Side-chain replacements in a minibinder against a bacterial HicA toxin

The target is a bacterial toxin of the HicA family, part of a toxin-antitoxin system, and the binder is a helical protein of 94 residues.

Target sequence: MSKWDKLLEKIGSLSKDMRFDELRKVLESYGYRMSQPKGGSSHCTFRKEGCRPVTIPKHEPIKKVYVEMVKEVIESEVDTDDAE

Starting design: GRALSPAEIRRKTRRLDRKFDRMAEAIRRDRRGYTAEKRRRFRDRVVAELLEDEDGIDLGFEMARRLYDRYAAASGDKRAATRENDAFVEAVVQ

Predicted starting complex, target first:
Amino acid sequence: MSKWDKLLEKIGSLSKDMRFDELRKVLESYGYRMSQPKGGSSHCTFRKEGCRPVTIPKHEPIKKVYVEMVKEVIESEVDTDDAE
Amino acid sequence: GRALSPAEIRRKTRRLDRKFDRMAEAIRRDRRGYTAEKRRRFRDRVVAELLEDEDGIDLGFEMARRLYDRYAAASGDKRAATRENDAFVEAVVQ
């Protein structure tokens, strides 16, 4: 099983050991770009044109609710009609 | 403050979702009448309610996504919905 497959499995199972960089890599692989709000911050917002933004705190360990957010992104990308 | 139980989080989420649904209805009925001042006042009220509890920041980031969905669907303007999401997130963290 590739490192990538293991990472996707960790997200799908809502692992309690998720790191921020792991979620960042997954979101970036689906075309999201990371940005920080003005004024400095303990969180990052990931943006992709035409998609709702995803805001995730940088502090580890990453709470389950944020792993769920990224899982939803993965599921929406799999279900997206982009074969065209 | 204290952490909310899962049941309390669900009830608070449903209450806030209903407020977002009412906002969406207002936008659909009169998009031009949903002014910047009305958007700011709505945001301030919702954020104040969110921050009453210690889970407010985490729930706020989730509610920002739910706000985006309703705003985008009601207005047909995903860029405006992104701006509302961003303003909401900023208000949550202040």

The starting design meets the target through its third and fourth helices. On helix 3, binder F61 lies against target H43, T55, P57 and Y66, and binder Y68 against target C51, R52 and P53. Binder D58, D69 and D86 form salt bridges with target K63, R52 and R47, respectively. All structures are computed, and every change in binding reflects how a structure prediction model judges the interface, with nothing measured.

1. Binder R65, on helix 3, rests against target R52 and M69 and forms a salt bridge with target E72, while sitting close to the like charge of R52. Due to R65→D, the predicted interaction is severely undermined. The model cannot place this design reliably, so its contacts are unknown. Aspartate may be too short to reach M69, and its charge may repel E72.

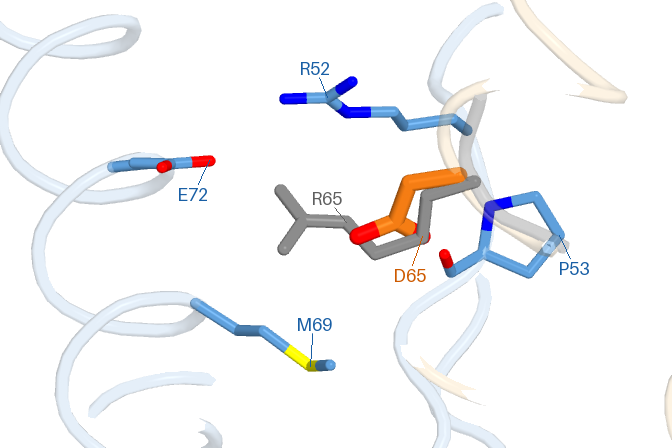
R65→D laid onto the earlier pose, with the old side chain gray, the new one orange, and target R52, P53, M69 and E72 blue. Throughout, dashed lines are the polar contacts of just the one model drawn; the text follows the consensus of the predictions, so the two can differ.

2. Binder D58, also on helix 3, lies against target K63 and Y66, making a salt bridge with the first and a hydrogen bond with the second. Introducing D58→G is predicted to lower binding sharply. No dependable pose emerges. Glycine has no side chain to make either bond, and it may also loosen the helix.

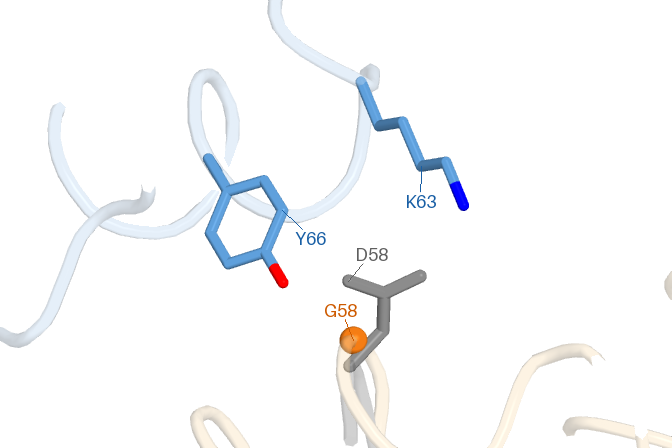
D58→G with target K63 and Y66.

3. The replacement D58→W puts a large aromatic ring in place of the same partner of target K63 and Y66. It is predicted to be strongly affinity-reducing. The placement is again uncertain, suggesting that bulk cannot stand in for the carboxylate.

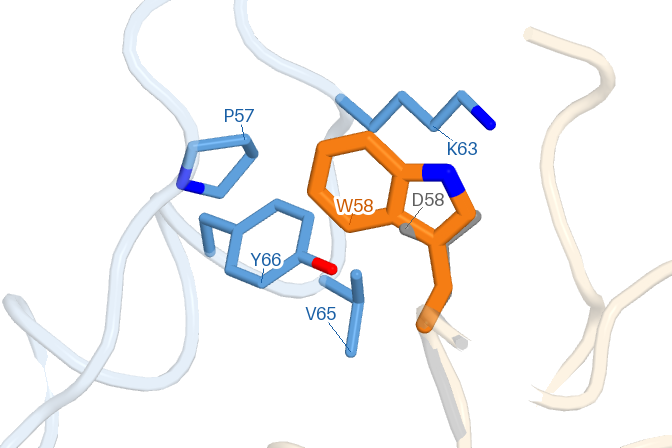
D58→W laid onto the earlier pose, with target P57, K63, V65 and Y66.

4. Binder T82, on helix 4, only grazes target R47. Relative to the working design, T82→D strengthens the predicted association. The aspartate forms a salt bridge with R47, and binder R65 picks up a contact with target V54. The gain probably comes from giving R47 a second acidic partner, one helical turn from binder D86. This becomes the working design.

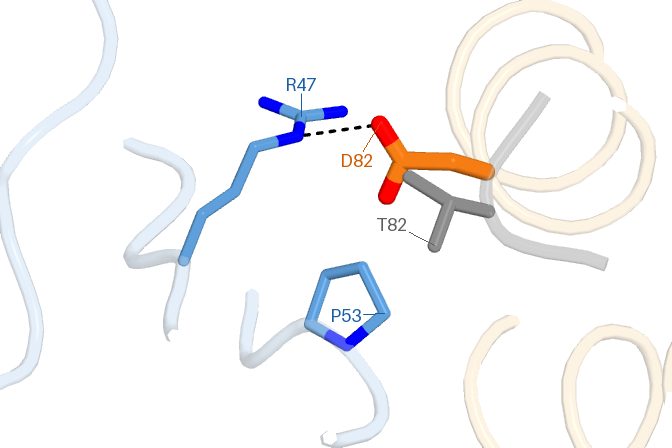
T82→D with target R47 and P53.

5. Binder R65 now touches target R52, V54 and M69 and retains its salt bridge to E72. With R65→Y, the modelled interaction is essentially undisturbed. Tyrosine covers the same three residues and hydrogen-bonds to E72, while binder V89 loses contact with target H43. A positive charge thus seems dispensable here, but the working design keeps arginine.

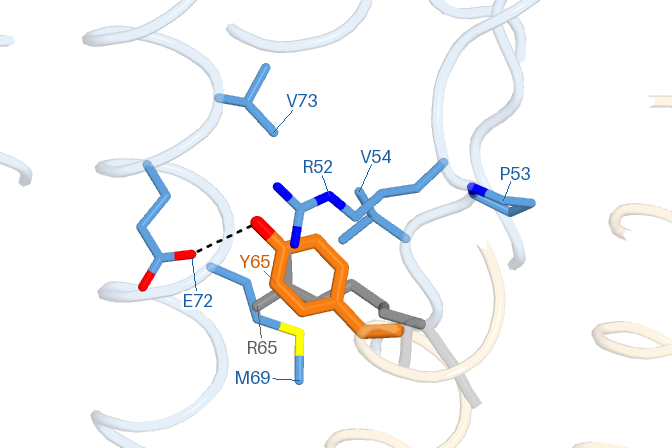
R65→Y with target R52, P53, V54, M69, E72 and V73.

6. Binder V93, near the end of helix 4, leans on target H43. Introducing V93→E is expected to lower binding. Glutamate keeps that contact and even adds hydrogen bonds to target S42 and H43. These may not repay the cost of stripping water from a charged group where a small nonpolar one sat.

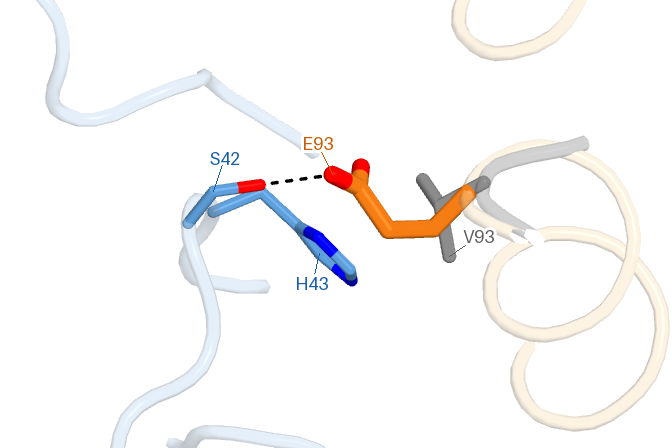
V93→E with target S42 and H43.

7. The replacement R65→Q removes the binder arginine that spans target R52, V54, M69 and E72. It is predicted to be affinity-enhancing. Glutamine stays against R52 and M69 and hydrogen-bonds to the backbone of target P53. The V54 contact and the E72 bridge go, as does the contact of binder V89 with target H43. Tyrosine also removed the repulsion from R52, with no net gain, so the backbone bond may be what sets glutamine apart. Q65 joins D82 in the working design.

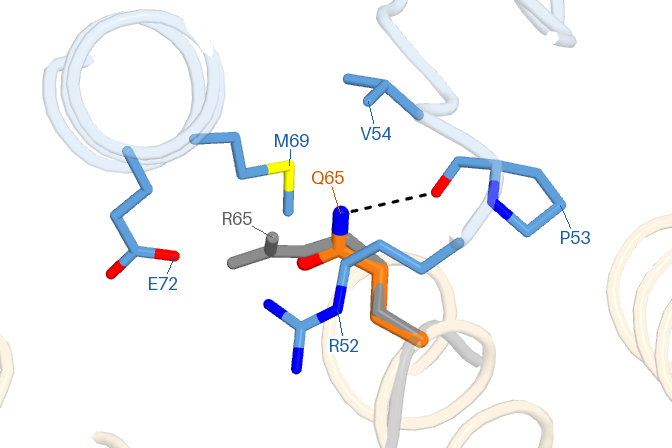
R65→Q with target R52, P53, V54, M69 and E72.

8. Binder I57, on helix 3, makes only glancing contact with target Y66. Relative to the working design, I57→W leaves the predicted association much as it was. The tryptophan reaches target S42, but this contact appears to be worth little, and the replacement is not kept.

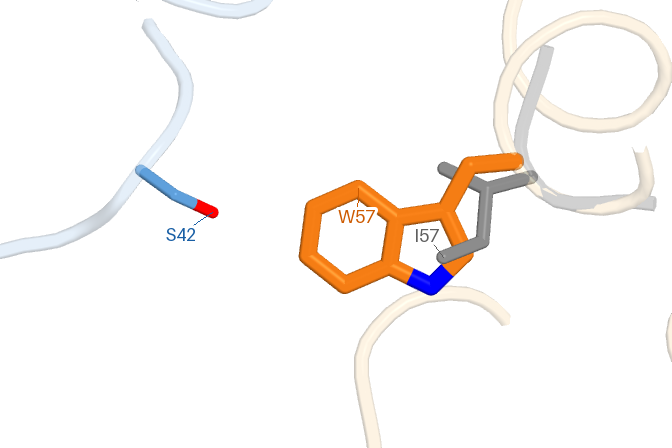
I57→W with target S42.

9. Binder D69, on helix 3, forms a salt bridge with target R52. Due to D69→N, the computed interaction is badly undermined. The model finds no trustworthy arrangement for the pair. Since asparagine is nearly the same size and shape as aspartate, the missing charge is the likely cause.

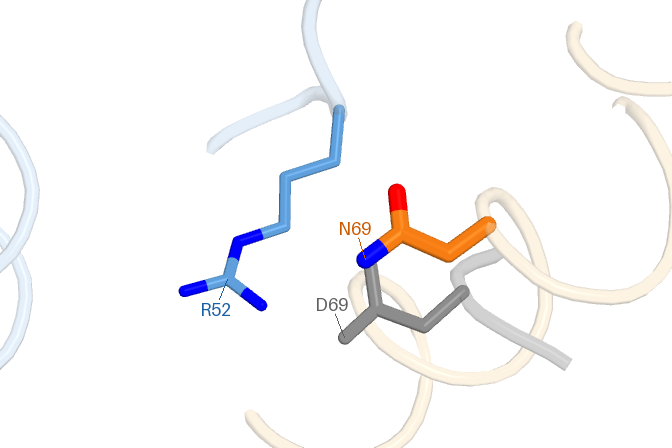
D69→N with target R52.

10. The same salt bridge to target R52 is now exchanged for a flexible nonpolar side chain. Introducing D69→M is predicted to lower binding greatly. Methionine does lie along R52, and binder V89 regains target H43, but binder K78 loses its hydrogen bond to the backbone of target G50. As with asparagine, a neutral residue seems unable to replace the charge pair.

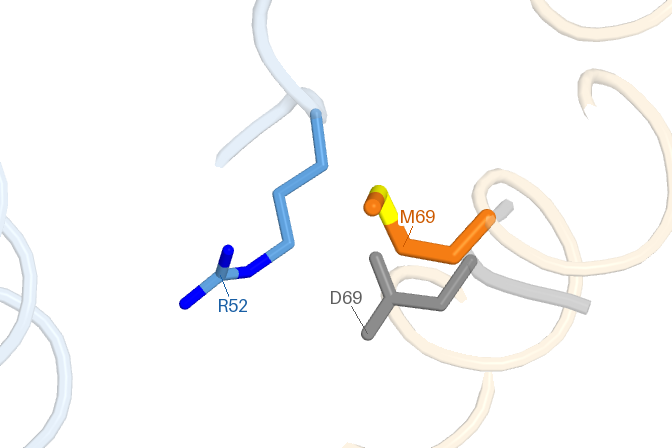
D69→M with target R52.

11. Binder K78, on helix 4, touches target G50 in a loop and hydrogen-bonds to its backbone. The charge reversal K78→D is predicted to be affinity-neutral. Aspartate only brushes G50, so the bond appears to contribute little, and its loss is unlikely to explain the previous result. The working design retains lysine.

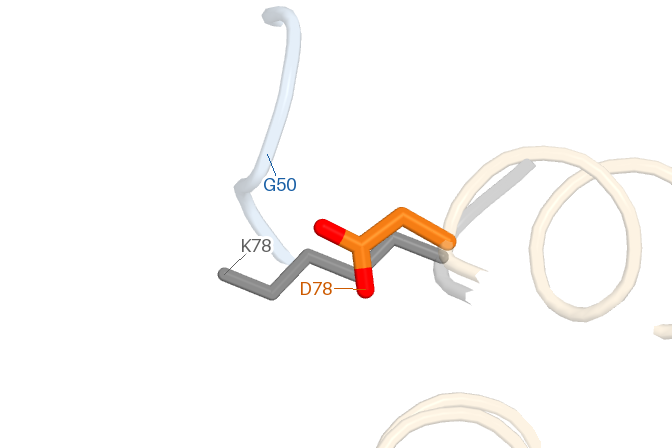
K78→D with target G50.

12. Binder I9, on helix 1, rests against target V65 in the working design. By comparison, I9→Q does not appreciably alter the predicted association. Glutamine makes no persistent contact with the target, which suggests that this nonpolar contact is incidental. Isoleucine stays.

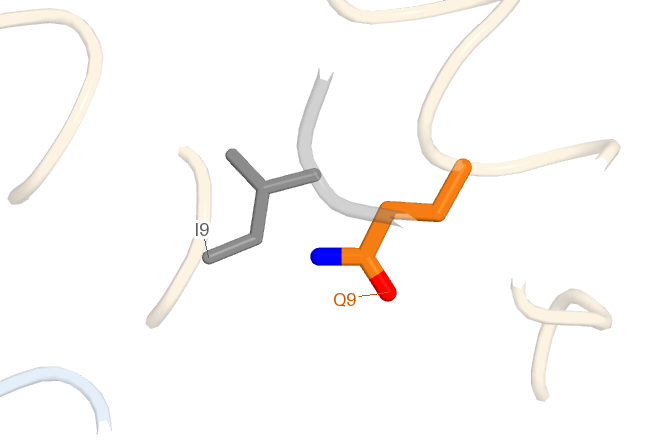
I9→Q, with the old binder laid onto the new pose and no target residue near enough to draw.

13. The replacement I57→L swaps the binder isoleucine that skims target Y66 for its isomer. The predicted interaction is undisturbed. Leucine is just as marginal a neighbour of Y66 and is not adopted. Together with the tryptophan result, this suggests a tolerant position at the rim of the interface.

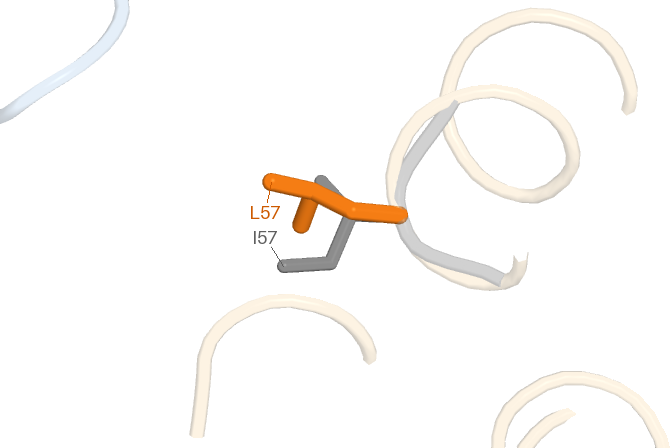
I57→L, with no target residue near enough to draw.

14. Binder E90, late in helix 4, lies against target K38. Introducing E90→P is expected to leave binding intact. Proline has no lasting contact with the target, so the K38 contact seems unnecessary. Proline usually disrupts helices, but may be tolerated this near the end of the chain. The working design keeps glutamate.

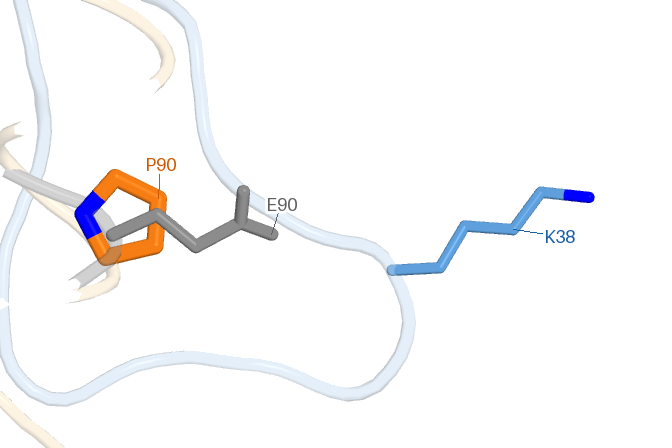
E90→P with target K38.

15. The replacement D58→K reverses the charge of the binder residue bonded to target K63 and Y66. It is predicted to be strongly affinity-reducing. No reliable pose is found, and lysine would be expected to repel K63. The similar outcomes for glycine, tryptophan and lysine point to a shared cause in the loss of aspartate's bonds.

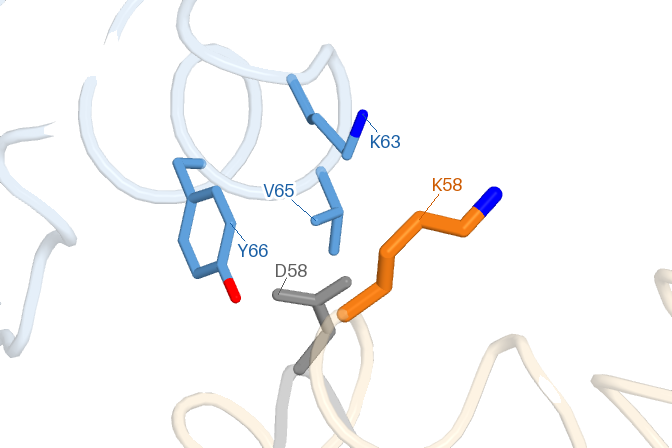
D58→K with target K63, V65 and Y66.

16. In E90→V, the binder glutamate beside target K38 gives way to a branched nonpolar residue. Relative to the working design, this weakens the predicted association. Valine holds no consistent contact with the target, but neither did proline, which was tolerated. The contacts do not explain the difference.

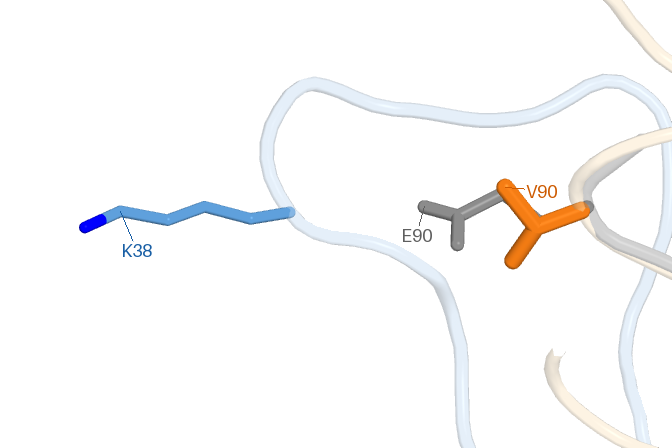
E90→V with target K38.

17. Binder V89, on helix 4, sits against target T55 in a strand. Due to V89→L, the modelled interaction is heavily undermined. Leucine touches both T45 and T55 of the target, while binder I9 loses target V65, a contact that already seemed expendable. The longer side chain may hold the helix away from the strands, although the contacts alone do not establish this.

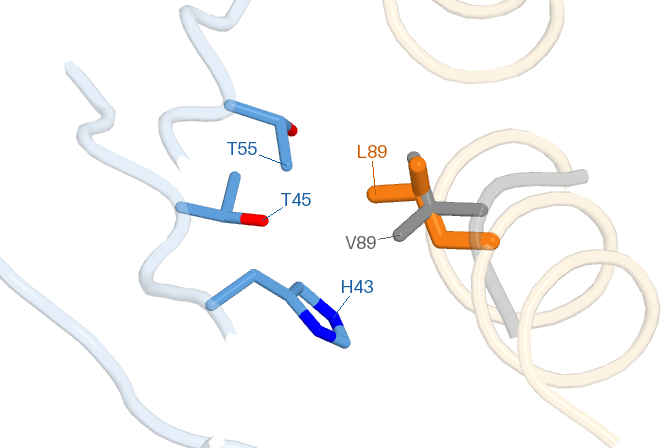
V89→L with target H43, T45 and T55.

18. Binder E62, on helix 3, has only faint contact with target V65 and M69 in the working design. Introducing E62→L is predicted to raise binding. Leucine settles against M69, while binder I9 loses its contact with target V65. A nonpolar side chain probably suits this hydrophobic face of the target's helix better than a carboxylate does. The replacement is kept.

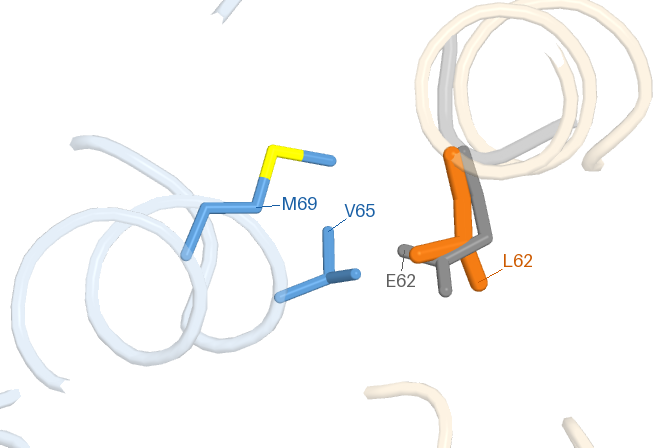
E62→L with target V65 and M69.

The best design overall carries T82→D, R65→Q and E62→L. Its predicted binding is far better than that of the starting design, and its interface is modelled with confidence.

Final design: GRALSPAEIRRKTRRLDRKFDRMAEAIRRDRRGYTAEKRRRFRDRVVAELLEDEDGIDLGFLMAQRLYDRYAAASGDKRAADRENDAFVEAVVQ

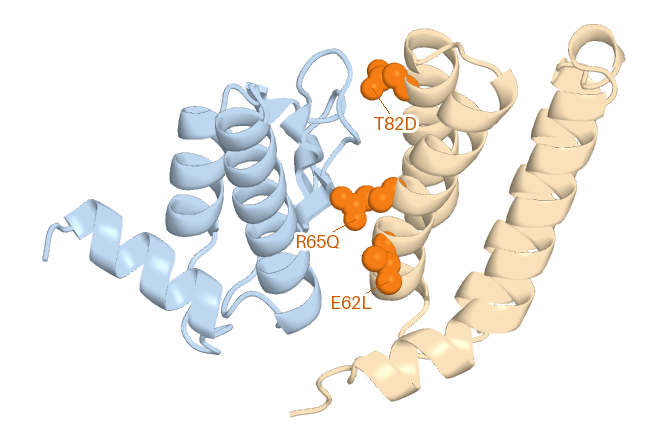
The final complex, with the target pale blue, the binder pale orange and the side chains that differ from the start shown as orange spheres.

Against this target, the predictions favor acidic side chains facing its basic residues: binder D58 at target K63 and Y66, binder D69 at target R52, and binder D82 alongside D86 at target R47. Around target M69, they favor uncharged partners, with leucine at binder position 62 and, at 65, a glutamine that can hydrogen-bond to the backbone of target P53. Small nonpolar valines are preferred at binder positions 89 and 93, against target T55 and H43. Binder F61 and Y68 provide broad aromatic contact and, like N85 and D86, remain in the final interface, although none of these four was tested by replacement.

Binder positions 9, 57 and 78 tolerate the changes tried, while 90 accepts proline but not valine. The predictions argue against removing the negative charge at 58 or 69, placing aspartate at 65 or glutamate at 93, and enlarging 89 to leucine, even where such a change adds contacts.